The target is a phage head-tail adapter protein from Paenibacillaceae.

Target sequence, possibly a single domain: MRLYNFARLIKKYSVPCQHITREPGHYDDDGIWREPQDVTRDTMAAILPVPERTLYESGGRYTTADRLIISLEAYPMHSHIVYRGKKYRIEEETDFSEYADFHQYLAKQVDTGGESGVEAGD

Starting nanobody, numbered sequentially along the chain: EVQLVESGGGQVETGGSLRLSCQASGSTSSINLMAWFRQRPGKEREFVATIRFEDDTTTYGSSVKGRFTISRDNAKSTVYLQMNSLKPEDTAVYYCYAMLDDSHSWGQGTQVTVSS

Backbone model:
Amino acid sequence: MRLYNFARLIKKYSVPCQHITREPGHYDDDGIWREPQDVTRDTMAAILPVPERTLYESGGRYTTADRLIISLEAYPMHSHIVYRGKKYRIEEETDFSEYADFHQYLAKQVDTGGESGVEAGD
Amino acid sequence: EVQLVESGGGQVETGGSLRLSCQASGSTSSINLMAWFRQRPGKEREFVATIRFEDDTTTYGSSVKGRFTISRDNAKSTVYLQMNSLKPEDTAVYYCYAMLDDSHSWGQGTQVTVSS
């Protein structure tokens, strides 16, 4: 899958969505410790069904609830894409284009009703 | 191949307006989509707006929707970004992007600075 395929998919299927990353804790310019926090930015991505071959070959690791995501921007592993109230965690990057900033990811839908195990303290 | 040149950046006070232009040259007849992205100081590049050339459908990032408008001039192979109600958070380098059938291109960027 090359730049030609990515360009067609972005052209036809790209949508505005949100990208959420977790900033690690750090000391700011004044020397004050800042706790880790979620940071949200606007992004644009094609959000597509996982291809049938990938579903079959994954042995159940991916389902029809999961998505193939193609973006002009790099997304860190385990960061999230939010679209139409659904949240998708970036699990792996699958393709690169030598001459483009296109990125292709497989992303798992996560439960929007609560945070999974990383945040143990309710 | 397409080359993109942004212009119209500058310094403006909070609440002000600017209009950015992006002029495409080269093989412009095959452009399918143009967009604006921006990179704020110390932040990753983020999406601002798109326009699809097939039907002039526009989309916007949530941080600019209602304040910014993307448009184009077919005769000049030019897209515009009208930026109204500017905030200090809009300070960034704004990049033009064009998608063709089998290639894409980025501009070099234009600086927008919104002072308090």

All structures and binding effects here come from computation, not measurement.

## Trial 1

The binder receives aspartate in place of Arg52 in CDR2, and methionine in place of Tyr97 and isoleucine in place of Met99 in CDR3. Arg52 hydrogen-bonds to target Lys11 and Ser14, Tyr97 rests on target Leu72, and Met99 meets target Ala7, Ile10 and Phe102.

Predicted affinity is higher, and this becomes the parent sequence. Met97 keeps Leu72, Ile99 lies against Ala7 and Lys11, and Asp52 only grazes Lys11. Removing a positive charge beside that lysine may help, though no substitution is tested alone.

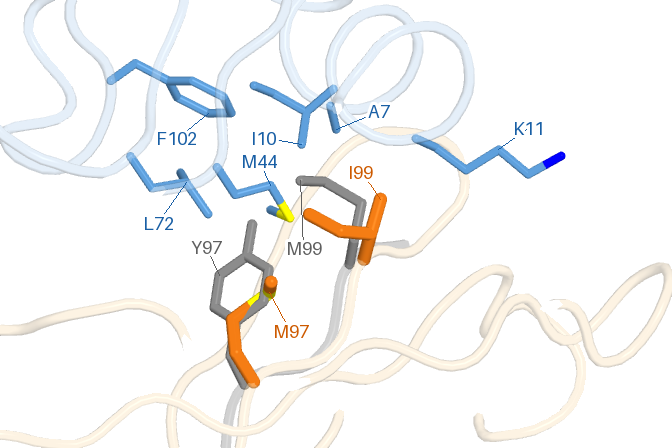
Ile99 and Met97 near target Ala7, Ile10 and Leu72, with old side chains gray, new ones orange and target residues blue. Here and below, any dashes link polar atoms that lie close in one sampled model; the description keeps to bonds found in a majority of the models.

## Trial 2

Tryptophan in place of Met97 and leucine in place of Ile99 alter the side chains facing target Leu72, Ala7 and Lys11.

The pair is computed to be favorable and joins the parent sequence. Trp97 spans target Met44 and Leu72, while Leu99 covers Ala7 and Ile10, plausibly a fuller fit to this nonpolar surface. Binder Asp52 now also sits against Lys11.

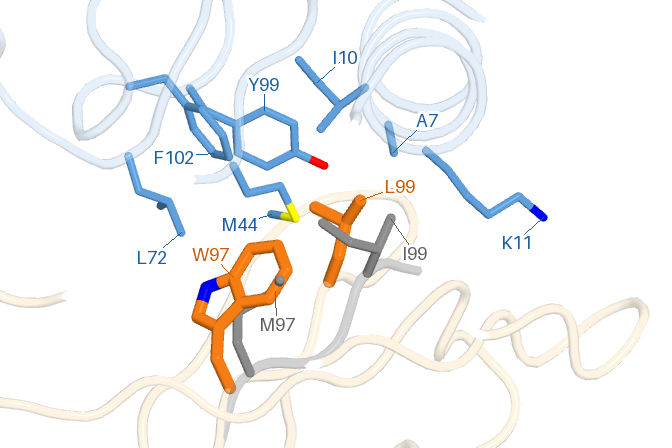
Leu99 and Trp97 with target Ala7, Ile10, Met44 and Leu72.

## Trial 3

This variant has glutamine in place of Leu33 in CDR1, isoleucine in place of Thr50 and serine in place of Asp102. Leu33 touches target Lys11, Thr50 grazes Met44, and Asp102 contacts Leu3 and makes a backbone hydrogen bond to target Tyr99.

It ranks lower. Gln33 keeps Lys11 and Ile50 reaches Met44, but Ser102 gives up its predecessor's contacts. Binder Trp97 loses Met44 and Asp52 loses its salt bridge to Lys11, which may outweigh the gain.

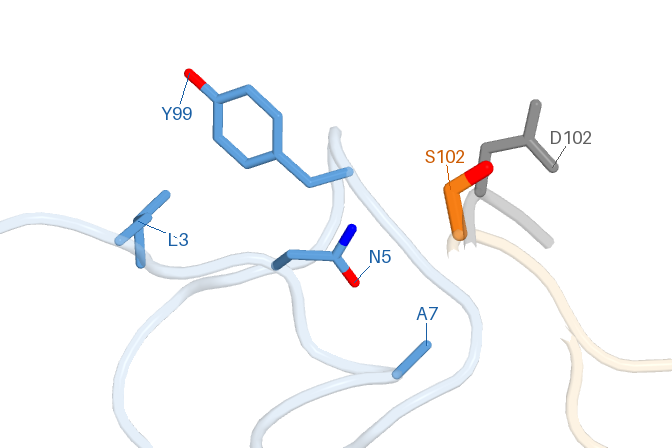
Ser102 near target Leu3, Ala7 and Tyr99.

## Trial 4

Tryptophan in place of Asp52 and aspartate in place of Glu54 change CDR2 residues that form salt bridges with target Lys11.

Predicted affinity is much lower, and the pose shifts. Trp52 leans on the lysine without offering a charge, and the shorter Asp54 scarcely reaches it. Lost charge pairing is a likely cause.

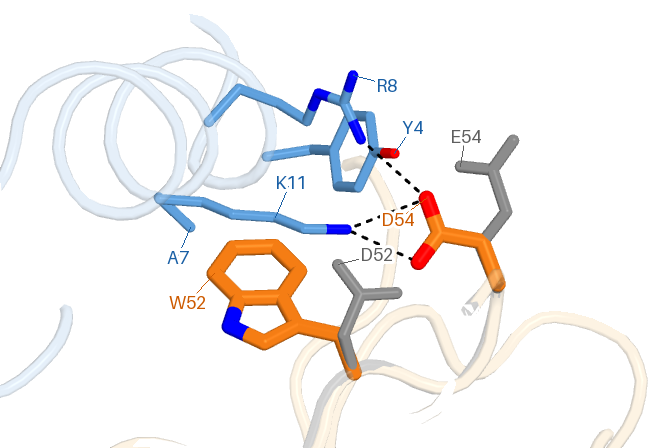
Trp52 and Asp54 near target Arg8 and Lys11, with the old binder laid onto the new pose.

## Trial 5

The binder takes aspartate in place of Asn32, tyrosine in place of Leu99 and tryptophan in place of Asp102. Asn32 skims target Ala7 and Lys11, Leu99 covers Ala7 and Ile10, and Asp102 meets Leu3 and Tyr99.

These are expected to hurt greatly, and no reliable pose emerges. The added rings may crowd the target's N-terminal helix.

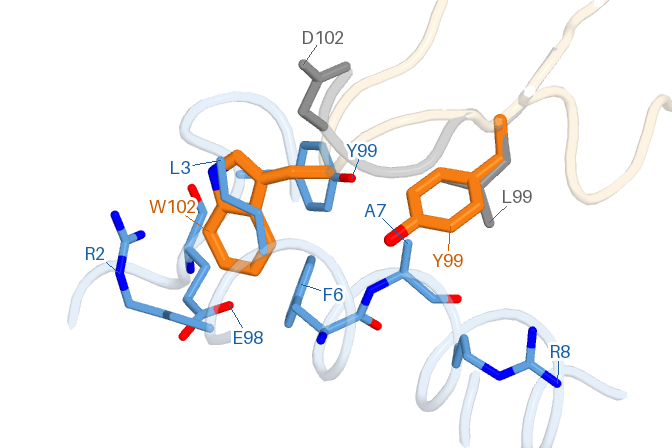
Trp102 and Tyr99, laid onto the parent pose, near target Leu3, Phe6 and Ala7.

## Trial 6

Asparagine in place of Thr59 and lysine in place of Leu99 change the partners of target Pro16 and of Ala7 and Ile10, respectively.

The variant ranks far lower, with no dependable placement on the target. Lys99 would bring a positive charge onto a nonpolar patch beside target Lys11, a plausible penalty, though Asn59 may contribute.

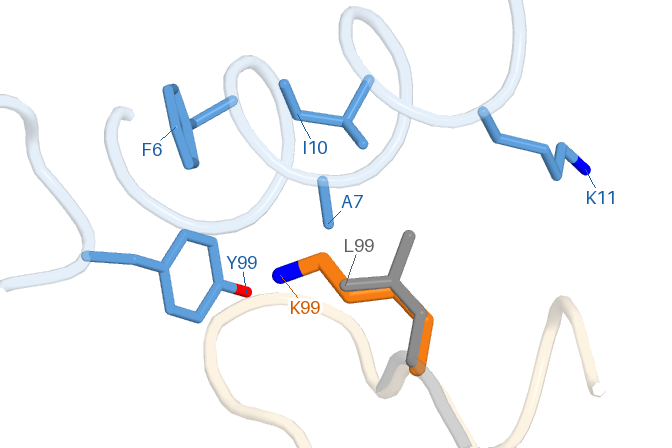
Lys99, laid onto the parent pose, near target Ala7, Ile10 and Lys11.

## Trial 7

Here the binder has glutamine in place of Asp52, tryptophan in place of Asp102 and methionine in place of His104. Asp52 pairs with target Lys11, Asp102 touches Leu3 and Tyr99, and His104 nestles against target Tyr99, Asp101 and Phe102.

The set is computed to be strongly unfavorable, and its binding mode is uncertain. Neutral glutamine cannot form the salt bridge, but the CDR3 changes could matter as much.

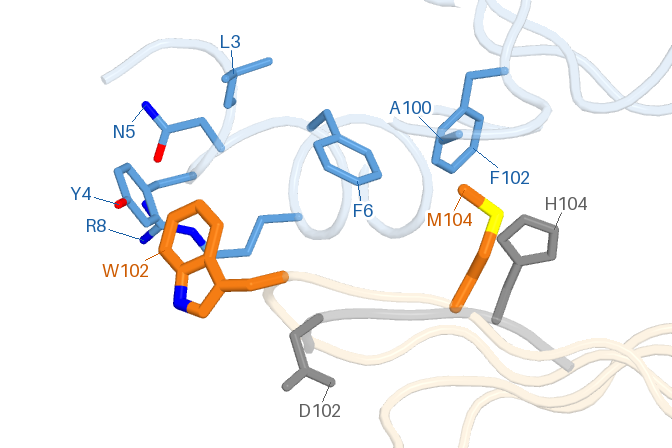
Met104 and Trp102 with target Leu3, Tyr4 and Phe102.

## Trial 8

The substitutions are tyrosine in place of Leu33, glutamate in place of Asp101 and threonine in place of Ser103. Leu33 rests on target Lys11, and the others make backbone hydrogen bonds to target Tyr99.

Predicted affinity is lower. Thr103 keeps its bond, Glu101 only brushes Ala7, and Tyr33 contacts Met44 instead of Lys11. Binder Asp52 also packs less against Lys11, so looser cover of the lysine may contribute.

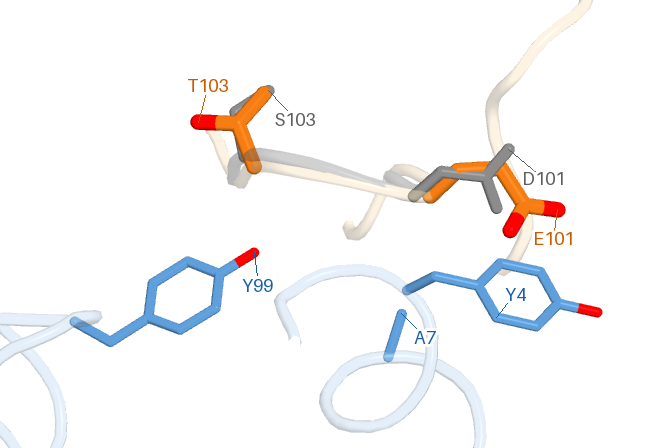
Glu101 and Thr103 near target Tyr4, Ala7 and Tyr99.

## Trial 9

Isoleucine in place of Thr28 accompanies tyrosine in place of both Trp97 and His104. Thr28 has no lasting contact, Trp97 spans target Met44 and Leu72, and His104 meets target Tyr99, Asp101 and Phe102.

This ranks far lower. Ile28 stays uninvolved, Tyr97 keeps only Leu72, and Tyr104 hydrogen-bonds to target Asp101 but leaves its aromatic neighbors. The new bond probably cannot repay the lost packing.

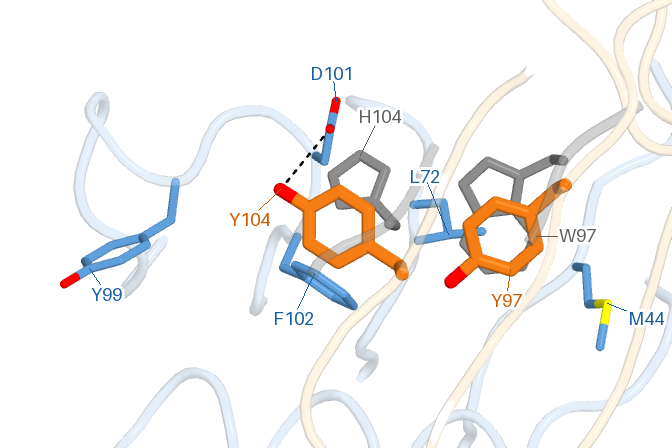
Tyr104 and Tyr97 with target Met44, Leu72, Asp101 and Phe102.

## Trial 10

The binder carries tyrosine in place of Asn32, phenylalanine in place of Asp101 and leucine in place of Asp102. Asn32 lightly touches target Ala7 and Lys11, both aspartates make backbone hydrogen bonds to target Tyr99, and Asp102 also meets Leu3.

Predicted affinity is far lower, with no trustworthy pose. Aspartates often stabilize turns, so hydrophobic replacements may reshape CDR3.

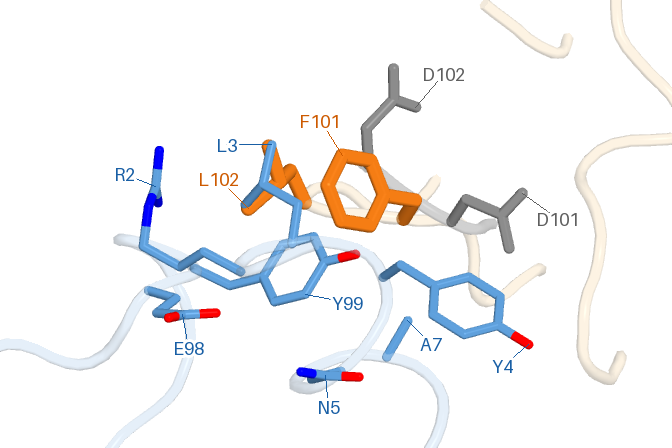
Phe101 and Leu102, laid onto the parent pose, near target Leu3, Tyr4 and Tyr99.

## Trial 11

CDR3 receives phenylalanine in place of Leu99, glycine in place of Asp101 and tryptophan in place of Asp102. The leucine covers target Ala7 and Ile10, while the aspartates hold target Tyr99 through backbone hydrogen bonds.

The combination is expected to hurt badly, and the complex cannot be modelled with confidence. Glycine may loosen the loop while the rings crowd it. Trp102 has accompanied this outcome before, though never alone.

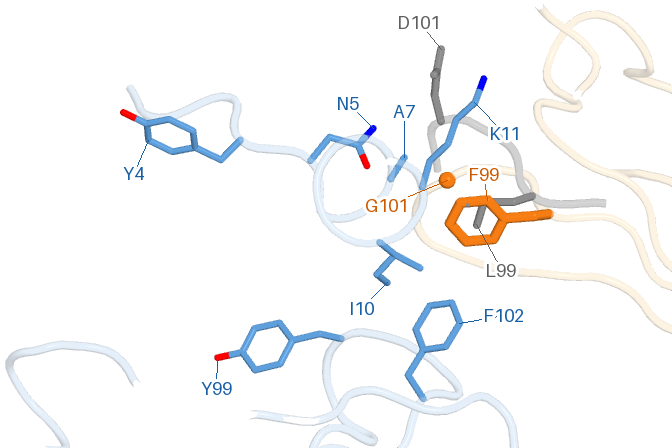
Phe99 and Gly101 with target Ala7, Ile10 and Tyr99.

## Trial 12

Tyrosine in place of Leu100 and asparagine in place of Ser103 alter residues with backbone hydrogen bonds to target Tyr99.

Predicted affinity is essentially unchanged, and the parent sequence stays. Neither new residue keeps a stable contact, and binder Asp52 packs less against Lys11. These particular contacts therefore seem dispensable.

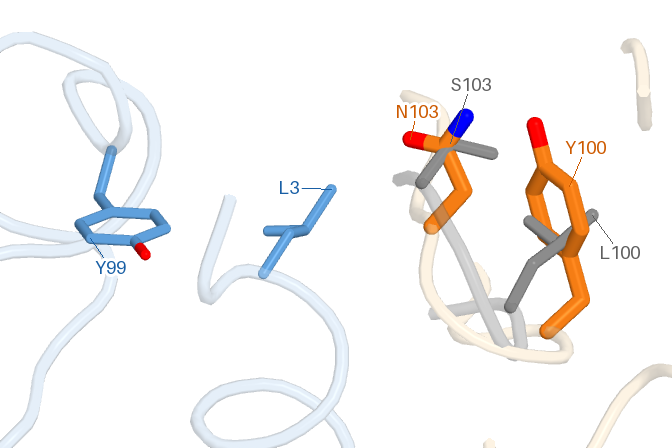
Asn103 and Tyr100 near target Leu3 and Tyr99.

## Trial 13

Serine goes in place of Leu33, Leu100 and Asp102. Leu33 touches target Lys11, the others make backbone hydrogen bonds to target Tyr99, and Asp102 also contacts Leu3.

This is computed to be very unfavorable. Ser33 loses touch with the target, Ser100 grazes Ala7, and Ser102 moves to Tyr4. Binder Asp52 loses its salt bridge too, so the small side chains may release both Lys11 and the Tyr99 loop.

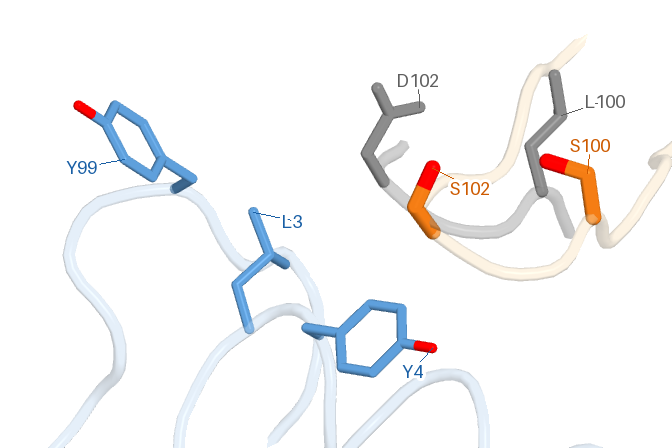
Ser102 and Ser100 near target Leu3, Tyr4 and Tyr99.

## Trial 14

CDR1 takes alanine in place of Asn32, which skims target Ala7 and Lys11, and proline in place of Leu33, which lies against Lys11.

The variant ranks much lower and has no convincing pose. Proline restricts the backbone and lacks an amide hydrogen, which could distort the end of CDR1.

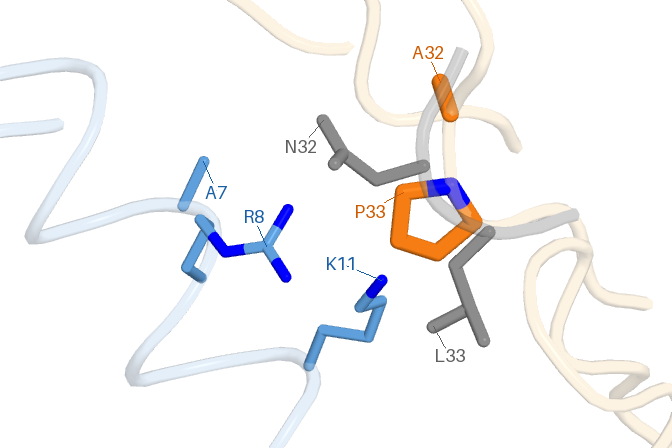
Pro33 and Ala32, laid onto the parent pose, near target Ala7, Arg8 and Lys11.

## Trial 15

This trial puts aspartate in place of Thr50, asparagine in place of Asp101 and glycine in place of Ser103. Thr50 lightly touches target Met44, and the others make backbone hydrogen bonds to target Tyr99.

Predicted affinity is much lower, and the placement is unreliable. A charge beside nonpolar Met44 could be costly, as could a more flexible CDR3.

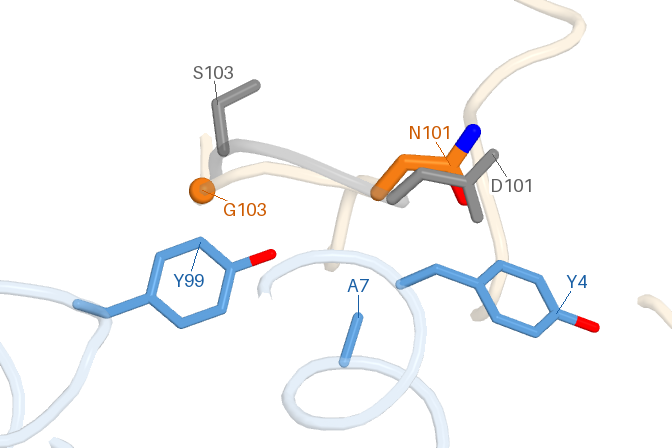
Asn101 and Gly103, laid onto the parent pose, near target Tyr4, Ala7 and Tyr99.

## Trial 16

Glutamate in place of Leu33 and proline in place of Asp101 change the packing on target Lys11 and a backbone hydrogen bond to target Tyr99.

The pair is expected to hurt. Glu33 hardly reaches Lys11 despite its opposite charge, Pro101 only brushes Ala7, and binder Trp97 loses Met44. An acid near the lysine apparently needs the right geometry too.

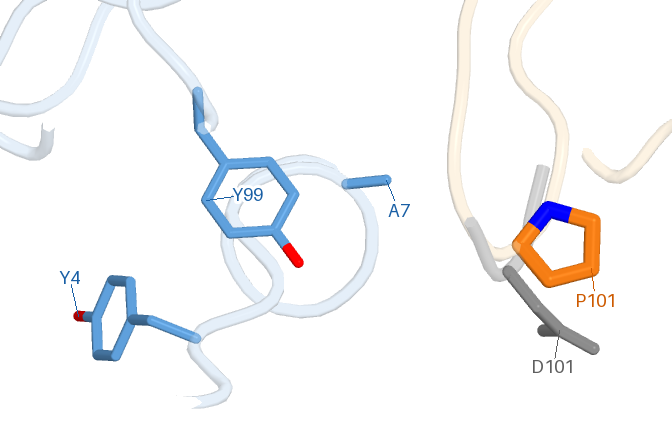
Pro101 near target Tyr4, Ala7 and Tyr99.

## Trial 17

The binder has phenylalanine in place of Thr59, leucine in place of Asp102 and glutamine in place of His104. Thr59 touches target Pro16, Asp102 meets Leu3 and Tyr99, and His104 rests on target Tyr99, Asp101 and Phe102.

It ranks far lower. Phe59 keeps Pro16, Leu102 keeps Leu3, and Gln104 hydrogen-bonds to target Leu72 and Asp101. However, binder positions 102 to 104 all lose target Tyr99 and binder Trp106 leaves Leu72, suggesting a poorly seated CDR3.

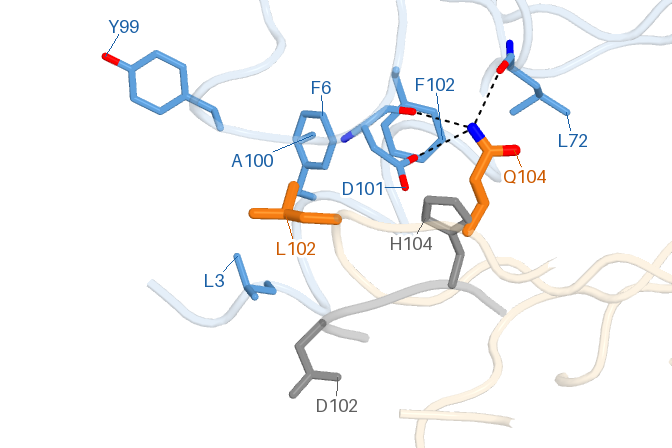
Gln104 and Leu102 with target Leu3, Leu72, Tyr99 and Asp101.

## Trial 18

The variant combines tyrosine in place of Leu33, leucine in place of Thr50 and threonine in place of Glu54. Leu33 lies on target Lys11, Thr50 grazes Met44, and Glu54 forms a salt bridge with Lys11.

Predicted affinity is lower. Tyr33 adds a hydrogen bond to the Lys11 backbone, but Thr54 cannot pair with its charge. Leu50 still only grazes Met44, which binder Trp97 loses. These losses probably outweigh the new bond.

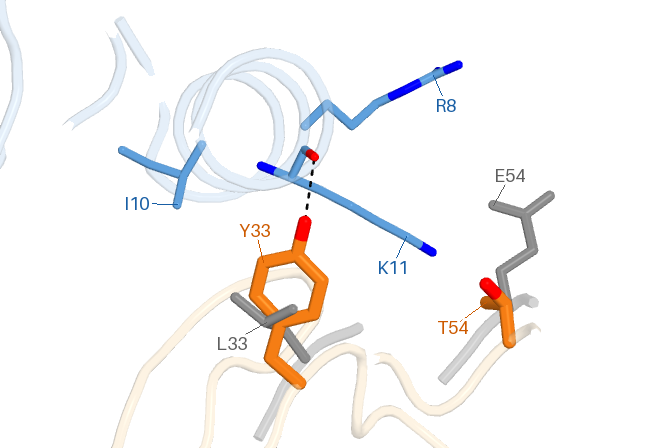
Tyr33 and Thr54 near target Arg8, Ile10 and Lys11.

## What this target wants

The best design comes from trial 2. It carries Asp52, Trp97 and Leu99 and ranks far higher than the start.

Final sequence: EVQLVESGGGQVETGGSLRLSCQASGSTSSINLMAWFRQRPGKEREFVATIDFEDDTTTYGSSVKGRFTISRDNAKSTVYLQMNSLKPEDTAVYYCWALLDDSHSWGQGTQVTVSS

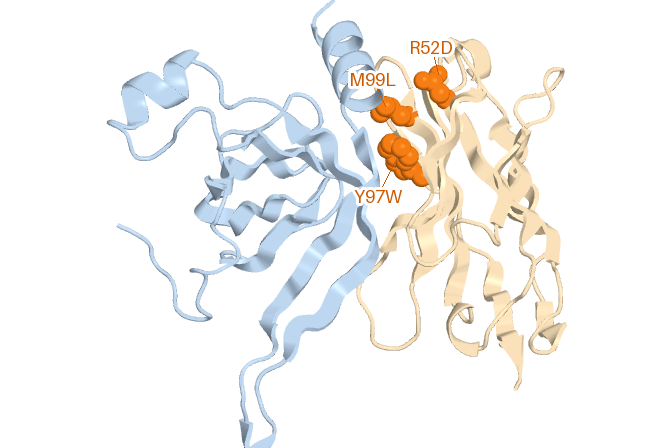
The final complex, with the target pale blue, the binder pale orange and side chains that differ from the start as orange spheres.

The predictions favor acidic binder residues, Asp52 and Glu54, around target Lys11, with Leu33 alongside. They favor tryptophan at binder position 97 to span target Met44 and Leu72, and a medium aliphatic side chain at 99 for Ala7 and Ile10. Binder Asp101, Asp102 and His104 appear worth keeping against the target's Tyr99 loop, whereas positions 100 and 103 show some tolerance.

The binder's framework supplies much of the remaining interface and is never varied. Phe47 lies across target Pro16 and Asp42 to Met44, Arg45 pairs with Glu73, and Ser62 and Ser63 hydrogen-bond to Asp42.

The predictions disfavor rings or lysine at binder position 99, bulky hydrophobes at 102, proline at 33 and loss of the acids facing Lys11. Each appears only alongside other substitutions, so its individual cost remains an inference.